The target is Tenascin-R from Crassostrea gigas, possibly a single domain of it: MTWTDYESGFGSLTEFWIGNAYIHELTTDLGQNHLQIEIVTTTYEKITTDYAFHIDDVNNEYRLHVSDFVGLQGDPFTNSGSCTECANGMKFTTRDRDNDNDPEVNCATSSGGGWWHNGCQRSNLNGRAGQTNYRHGLNWDGLTDISSVEMKVRKP

The starting design is an 86-residue minibinder: QLEIIFGERGDINNPADVVELVKKLEKFVDDVVEVQKNNPSEKFKKFIEKMIKKFYKELLELFKKFGIKDEELYKKLEEIYQKLKQ

Backbone model:
């Protein structure tokens, strides 16, 4: 999936990305700035995590802004110190538009999905499934045994 | 609770059946219609309509592929799509 695909949306009813342009409008002008991420593991345990959330428009390349983390697991978007894999504050990266902080690789190519990559990732919910190394695919805070993902926004 | 799903990856090992997909589309459409009351951009409106039309057609093809004969399910799917046209 290209920058244009992630910007404009792609997929099917069971596996889709609505589009960064529309995530921006939803989370800013339309007031839907509360994010919940729901992950179901391969052992059918449910993980939910919540944030205050918005992304910038295309002029700042859909940069991620999160705060107010609520969850029982670690927070891979933010850090409590220096975090070269945390996504908060990062521009969006795709295989054809490299905005990450890794000088050697395009993180979207190496992980198989577009995300707010840093150098590279401690999360990527668009990544290649079934990878045991979290840097190479689908993961949340290093957890790779993921069966399903749902990312949704609402008013706080 | 009104909420808009913007990213979805369904369960590979337990895929939703046709009835569950119709319910999923209905929820998504109902929430989008509600958010559209907040005066979204014309670009947003056109895109959302295009995406939901694509999902509707995908479900209709699945109905045909699996030989679905349930007239109430067909009627429900059409009703969902018509909500978007107001």
């Amino acid at each position: 999936m290209t920058w244009t695909d992630y910007e404009s949306g792609f997929g099917s009813l069971t596996e889709f990305w609505i589009g960064n342009a529309y995530i921006h409008e939803l989370t800013t002008d339309l007031g839907q700035n509360h994010l919940q991420i729901e992950i179901v593991t391969t052992t059918y345990e449910k993980i939910t995590t919540d944030y205050a959330f918005h992304i910038d428009d295309v002029n700042n390349e859909y940069r991620l802004h999160v705060s107010d983390f609520v969850g029982l697991q670690g927070d891979p978007f933010t850090n409590s110190g220096s975090c070269t894999e945390c996504a908060n504050g990062m521009k969006f990266t795709t295989r054809d538009r490299d905005n990450d902080n890794d000088p050697e690789v395009n993180c979207a190519t190496s992980s198989g999905g577009g995300w707010w990559h840093n150098g590279c990732q401690r999360s990527n919910l668009n990544g290649r499934a079934g990878q045991t190394n979290y840097r190479h695919g689908l993961n949340w805070d290093g957890l790779t045994d993921i069966s399903s993902v749902e990312m949704k926004v609402r008013k706080p | 609770q009104l909420e808009i799903i913007f990213g979805e990856r369904g369960d590979i090992n337990n895929p939703a059946d046709v009835v569950e997909l119709v319910k999923k589309l209905e929820k998504f459409v109902d929430d989008v219609v509600e958010v559209q009351k907040n005066n979204p951009s014309e670009k947003f409106k056109k895109f959302i309509e295009k995406m939901i039309k694509k999902f509707y057609k995908e479900l209709l093809e699945l109905f045909k592929k699996f030989g679905i004969k349930d007239e109430e399910l067909y009627k429900k799917l059409e009703e969902i799509y018509q909500k978007l046209k107001q």

The site centres on two target strands, Glu15 to Trp17 and Ser147 to Arg154. The binder's N-terminal strand hydrogen-bonds to both backbones and sets its Phe6 among the target's Trp17, Ile18, Ile23, Leu35, Phe53 and Met151. The binder's second helix covers the target's loop around Leu13 and helix around Tyr22, with its first helix alongside. All structures and binding outcomes here come from computation, not measurement.

The first mutant combines R9F and L21E, and the predicted verdict is reduced binding. On the binder's strand, Arg9 forms a salt bridge with the target's Glu15 and hydrogen bonds to the backbone of Leu125 and Gly127. Phenylalanine trades these for packing against the target's Glu15, Leu138 and Ser147. In the first helix, Glu21 keeps leucine's contacts but puts a charge beside the target's hydrophobic Leu13. Either substitution could be responsible.

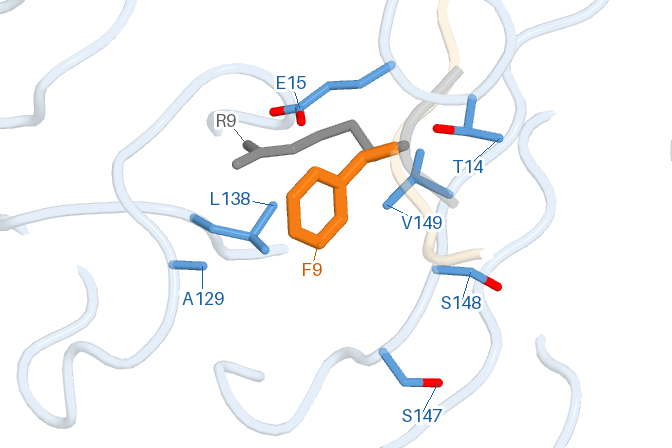
R9F near the target's Glu15, Leu138 and Ser147, with the old side chain gray, the new one orange and target residues blue. The close-ups each come from a single predicted structure, whose polar contacts are dashed; the description keeps to bonds found in a majority of the models.

For L21I, the call is that modelled binding is down. The binder's Leu21 touches the target's Leu13 and Thr14, whereas isoleucine reaches only Leu13. Isoleucine branches close to the backbone and may fit this helical position less comfortably.

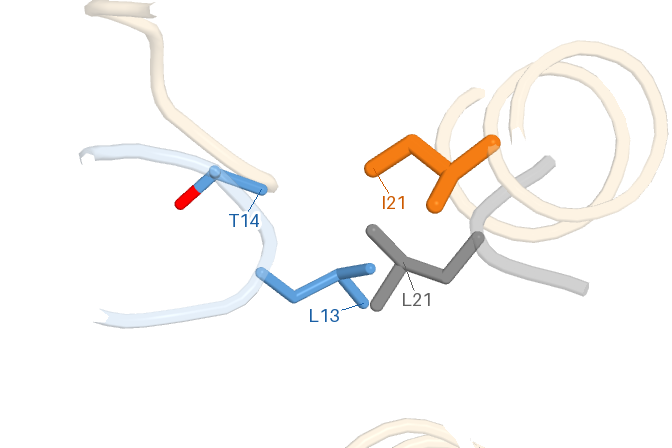
L21I beside the target's Leu13 and Thr14.

The mutant with E8D and F55Y is predicted to lose a great deal of affinity. The binder's Glu8 pairs with the backbone of the target's Phe16, but Asp8 pairs with Val149 and sits near the like-charged Glu15, suggesting a displaced strand. In the second helix, Tyr55 keeps the target's Ser12 and Leu13 but loses Phe16. The two effects cannot be separated.

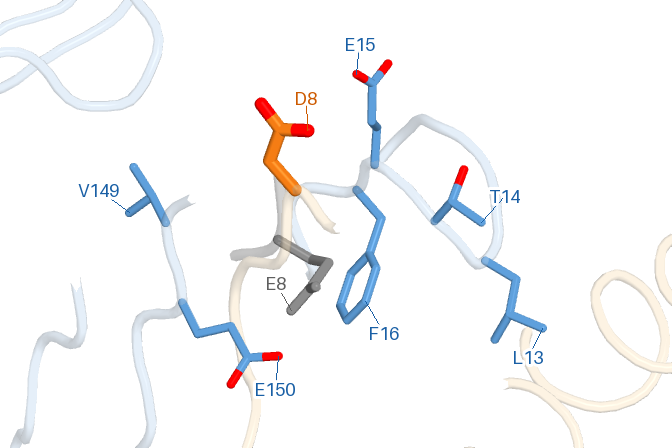
E8D with the target's Glu15, Phe16, Val149 and Glu150.

L21M is expected to leave affinity about intact. Like isoleucine, methionine holds the target's Leu13 and lets go of Thr14, so losing Thr14 is unlikely to explain the L21I result. A flexible, unbranched side chain may simply replace leucine more easily.

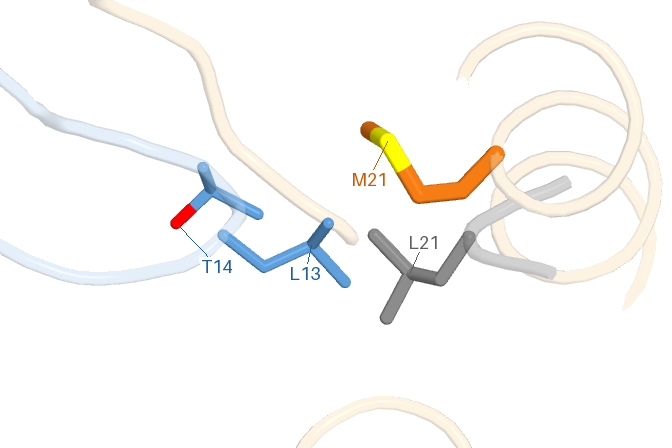
L21M beside the target's Leu13 and Thr14.

The computed outcome of E8I with D11N is essentially no change. The binder's Ile8 retains the backbone bond to the target's Phe16 and removes a negative charge near Glu150, with no evident net benefit. Binder position 11, in a loop, only grazes the target as either residue.

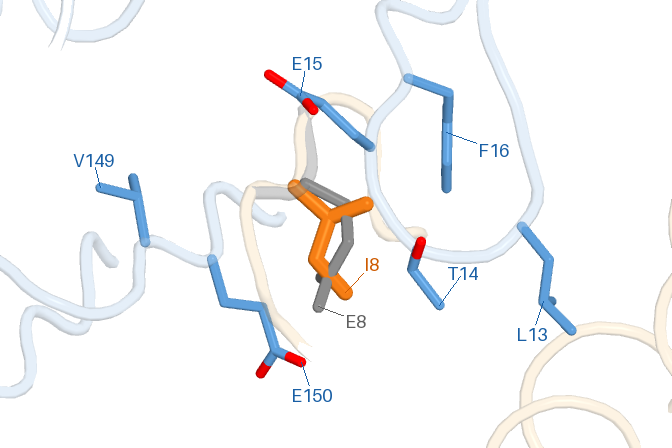
E8I among the target's Thr14, Glu15, Phe16 and Glu150.

With E58D, predicted affinity is maintained. The binder's Glu58, in the second helix, rests against the target's Ser12, which the shorter aspartate scarcely reaches. That contact appears dispensable.

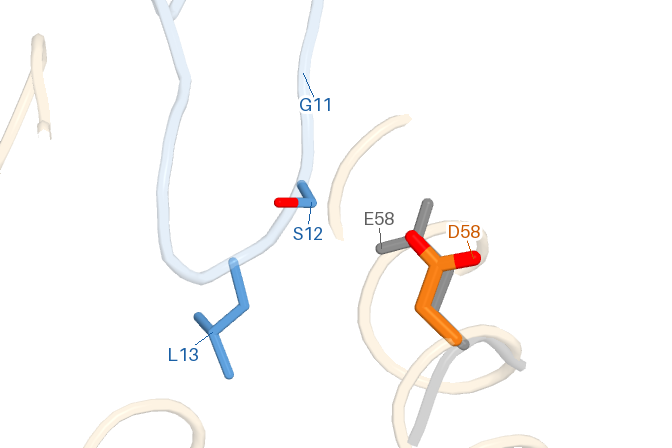
E58D near the target's Ser12 and Leu13.

The verdict on I5Y with P40R is weaker predicted binding. The binder's Ile5 lies against the target's Phe16 and Glu150. Tyr5 sits further along the site, touching Trp17 and Met151 and hydrogen-bonding to Leu125 and Asn126. In the binder's loop between helices, Arg40 loses proline's contact with the target's Leu30. Tyrosine's added contacts do not yield a better mutant, though neither substitution is tested alone.

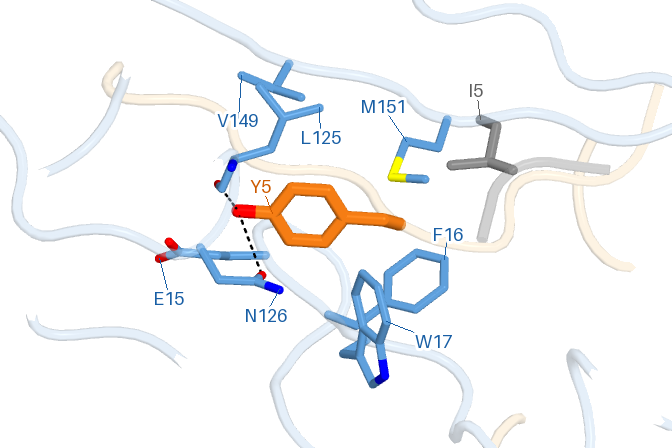
I5Y with the target's Trp17, Leu125, Asn126 and Met151, the old binder laid onto the new pose.

The call for G7R is that predicted binding is up. The binder's Gly7 offers only a backbone bond to the target's Met151. Arg7 forms a salt bridge with the target's Glu15, donates hydrogen bonds to the backbone of Leu125 and Gly127, and pairs with Val149. These contacts originally belong to the binder's Arg9, so the strand appears to slide by two residues. The gain may therefore reflect the new register as well as the new side chain. This mutant becomes the best design so far, and G7R is carried forward.

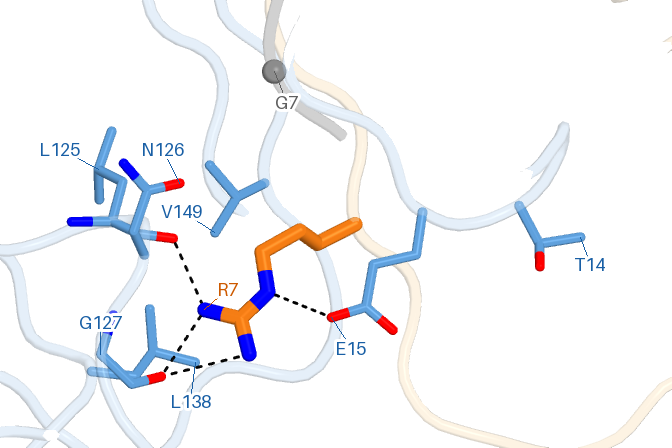
G7R with the target's Glu15, Leu125, Asn126 and Gly127, the old binder laid onto the new pose.

In the modelled complex, K24N is an affinity-reducing substitution. From the binder's first helix, Lys24 forms a salt bridge with the target's Glu150, while the short, neutral asparagine makes no lasting contact. The binder's Arg7 also loses its bond to the target's Leu125, so the salt bridge may help position the strand.

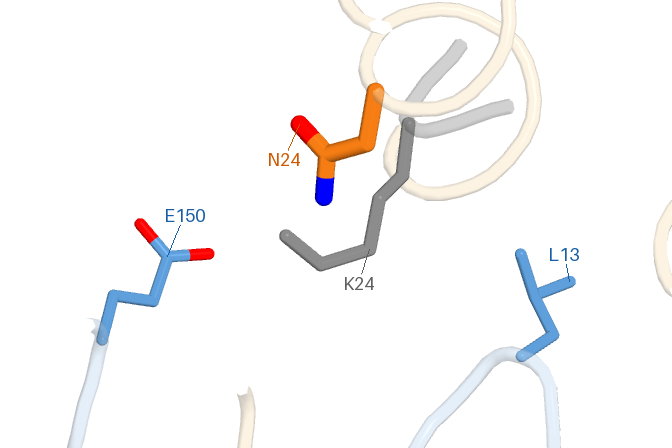
K24N near the target's Glu150 and Leu13.

N38E is expected to lower affinity sharply. At the end of the binder's first helix, Asn38 hydrogen-bonds to the target's Lys155. Glutamate might seem a natural partner for lysine, yet it only brushes Lys155 and Gln32. The neighbouring binder loop also loses contacts with the target's Glu25 and Leu30, but similar losses accompany the neutral E58D, leaving the size of the drop unexplained.

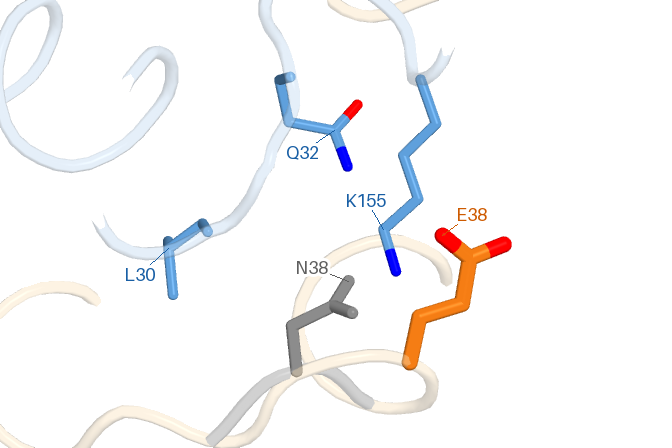
N38E near the target's Leu30, Gln32 and Lys155.

The computed outcome of R7K is a large loss. The binder's Lys7 preserves the salt bridge to the target's Glu15 but not the hydrogen bonds to the backbone of Leu125 and Gly127. Charge alone seems insufficient here: arginine's broad guanidinium group can serve an acid and backbone carbonyls at once.

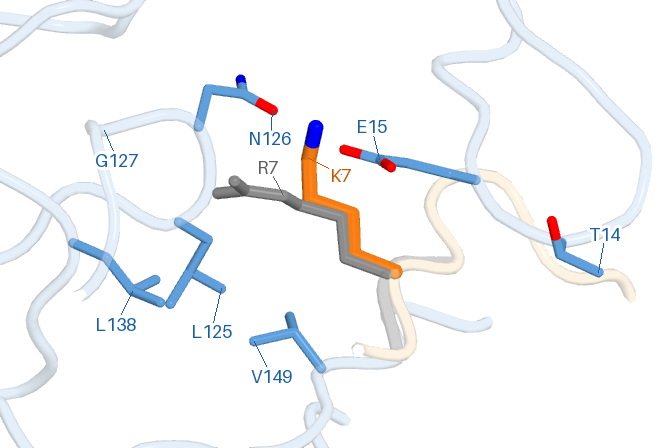
R7K with the target's Glu15, Leu125, Asn126 and Gly127.

With Q1Y, predicted affinity is much worse. The binder's N-terminal Gln1 hydrogen-bonds to the target's Gln36 and touches Lys152 and Arg154. Tyrosine bonds to His34 and Arg154 instead and covers more surface, while the binder's Glu3 loses its packing against the target's Lys152. The contacts do not account for so large a decline.

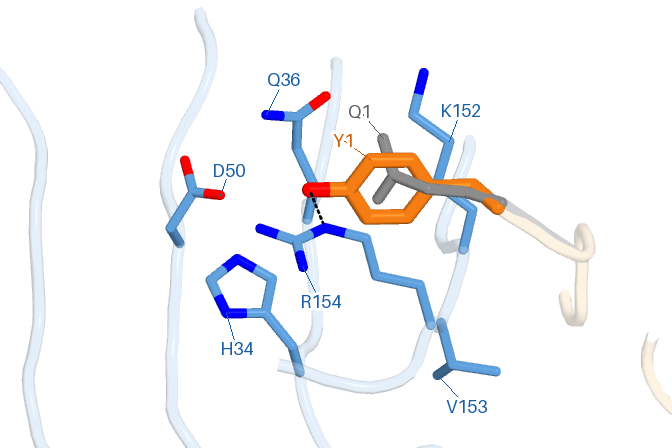
Q1Y among the target's His34, Gln36, Lys152 and Arg154.

The verdict on I5L with E58R is greatly reduced binding in the model. The binder's Leu5 keeps isoleucine's current partners on the target, Trp17, Leu125 and Met151. Arg58 gives up glutamate's contact with the target's Ser12 and its hydrogen bond to the Leu13 backbone. Charge reversal is the more visible disturbance, but leucine also favors strands less than isoleucine does, and either could matter.

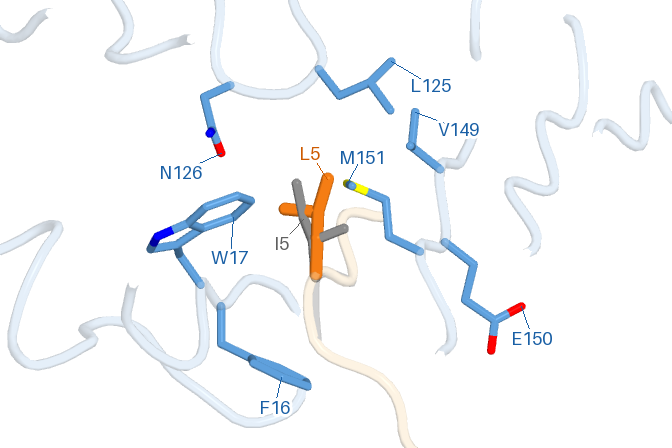
I5L with the target's Trp17, Leu125 and Met151.

For K24L with F55H, the call is that predicted binding is far down. The binder's Leu24 cannot form the salt bridge to the target's Glu150. His55 gains a hydrogen bond to the target's Leu13 backbone but, like Tyr55 earlier, loses Phe16. K24N already suggests a cost for removing the lysine, and a more polar ring at 55 may add to it.

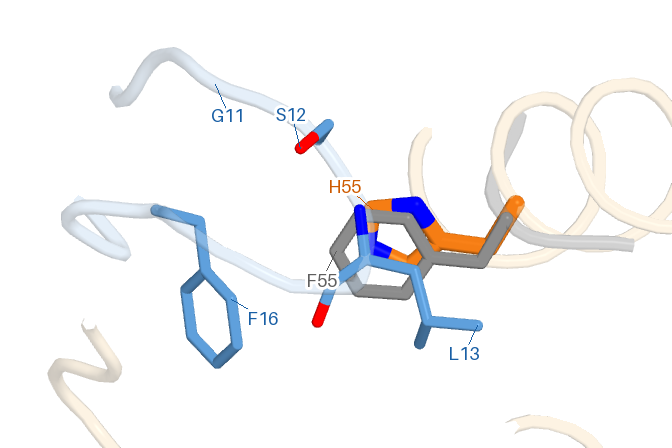
F55H with the target's Ser12, Leu13 and Phe16.

The mutant with G10V and F47H is predicted to enhance affinity. The binder's Gly10 has no stable contact in the best design so far, whereas Val10, a good strand former, touches the target's Thr14 and pairs with its backbone. In the second helix, His47 keeps phenylalanine's contact with the target's Tyr22 and exchanges packing against Ile18 for a hydrogen bond to its backbone. The strand also returns to its original register, with the binder's Arg7 paired to the target's Met151 and Arg9 to Val149, and both forming salt bridges with Glu15. Both substitutions are carried forward in the new best design so far.

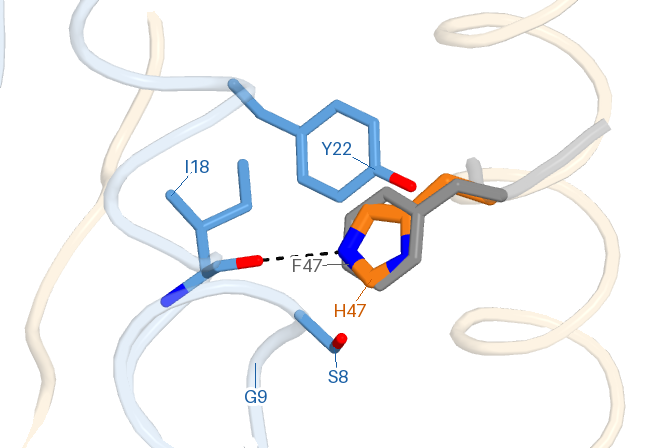
F47H beside the target's Ile18 and Tyr22.

H47I is expected to leave affinity roughly as it is. Isoleucine loses histidine's contacts with the target's Ile18 and Tyr22 and only skims Ser8, while the binder's Phe28 and Gln36 pick up Ile18 and Tyr22, respectively. Histidine thus seems replaceable, which hints, without proving it, that Val10 contributes more to the preceding gain.

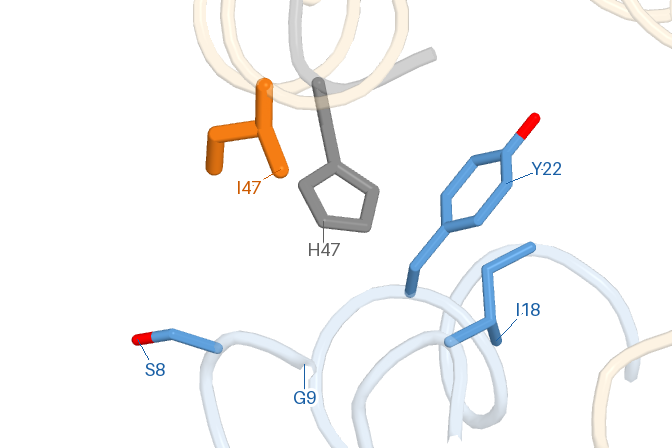
H47I near the target's Ser8, Ile18 and Tyr22.

The predicted outcome of E8Q with F44N is little change. The binder's Gln8 keeps its pairing with the target's Phe16, removes the like charge near Glu150 and bonds to the Leu13 backbone. In the second helix, Asn44 stays against the target's Tyr22 but trades Leu26 for a hydrogen bond to Glu25. Both substitutions may be tolerated, or their effects may cancel.

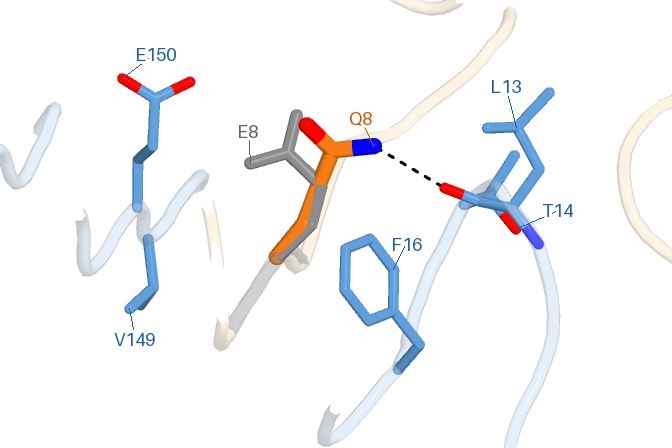
E8Q with the target's Leu13, Phe16 and Glu150.

With I48Y, computed affinity is maintained. The binder's Ile48, in the second helix, touches the target's Ile18, while tyrosine finds no consistent partner. This hydrophobic contact apparently contributes little.

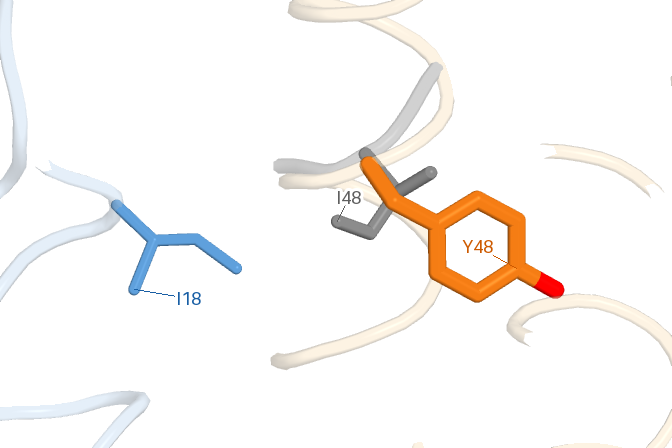
I48Y near the target's Ile18.

The best design overall carries G7R, G10V and F47H, has a confidently modelled interface and is predicted to bind better than the starting design. Its sequence is: QLEIIFRERVDINNPADVVELVKKLEKFVDDVVEVQKNNPSEKFKKHIEKMIKKFYKELLELFKKFGIKDEELYKKLEEIYQKLKQ

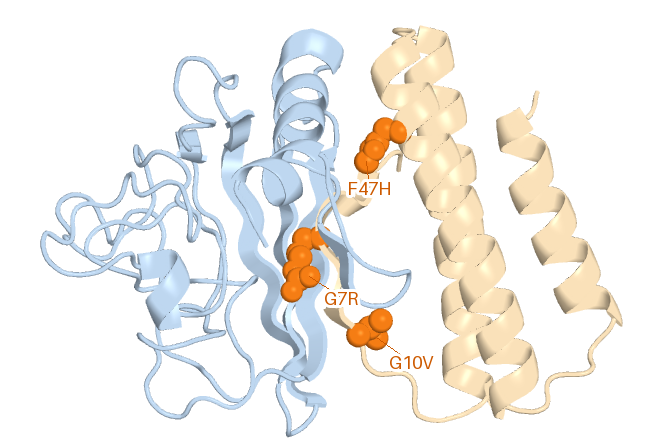
The final complex, with the target pale blue, the binder pale orange and the side chains that differ from the start as orange spheres.

For this target, the predictions favor a binder strand paired with the target's backbone on both sides and anchored in the hydrophobic pocket by Phe6, although that residue is never varied. They favor arginine at binder position 7, where it reaches both the target's Glu15 and the Leu125 backbone, and lysine at 24 opposite the target's Glu150. Arg9, Val10 and Phe55 are worth keeping, though the evidence comes from paired substitutions. Binder position 21 suits leucine or methionine against the target's Leu13, while positions 47 and 48, and probably 44, are more permissive. Position 8 appears to accept side chains that preserve its pairing with the target's Phe16.

The predictions argue against lysine at binder position 7, isoleucine at 21, tyrosine at 1, glutamate at 38 and loss of the positive charge at 24. Less certainly, they disfavor aspartate at 8, polar rings at 55 and arginine at 58. Extra contacts alone are a poor guide, and because the strand can slide, each substitution is best judged together with the register it adopts.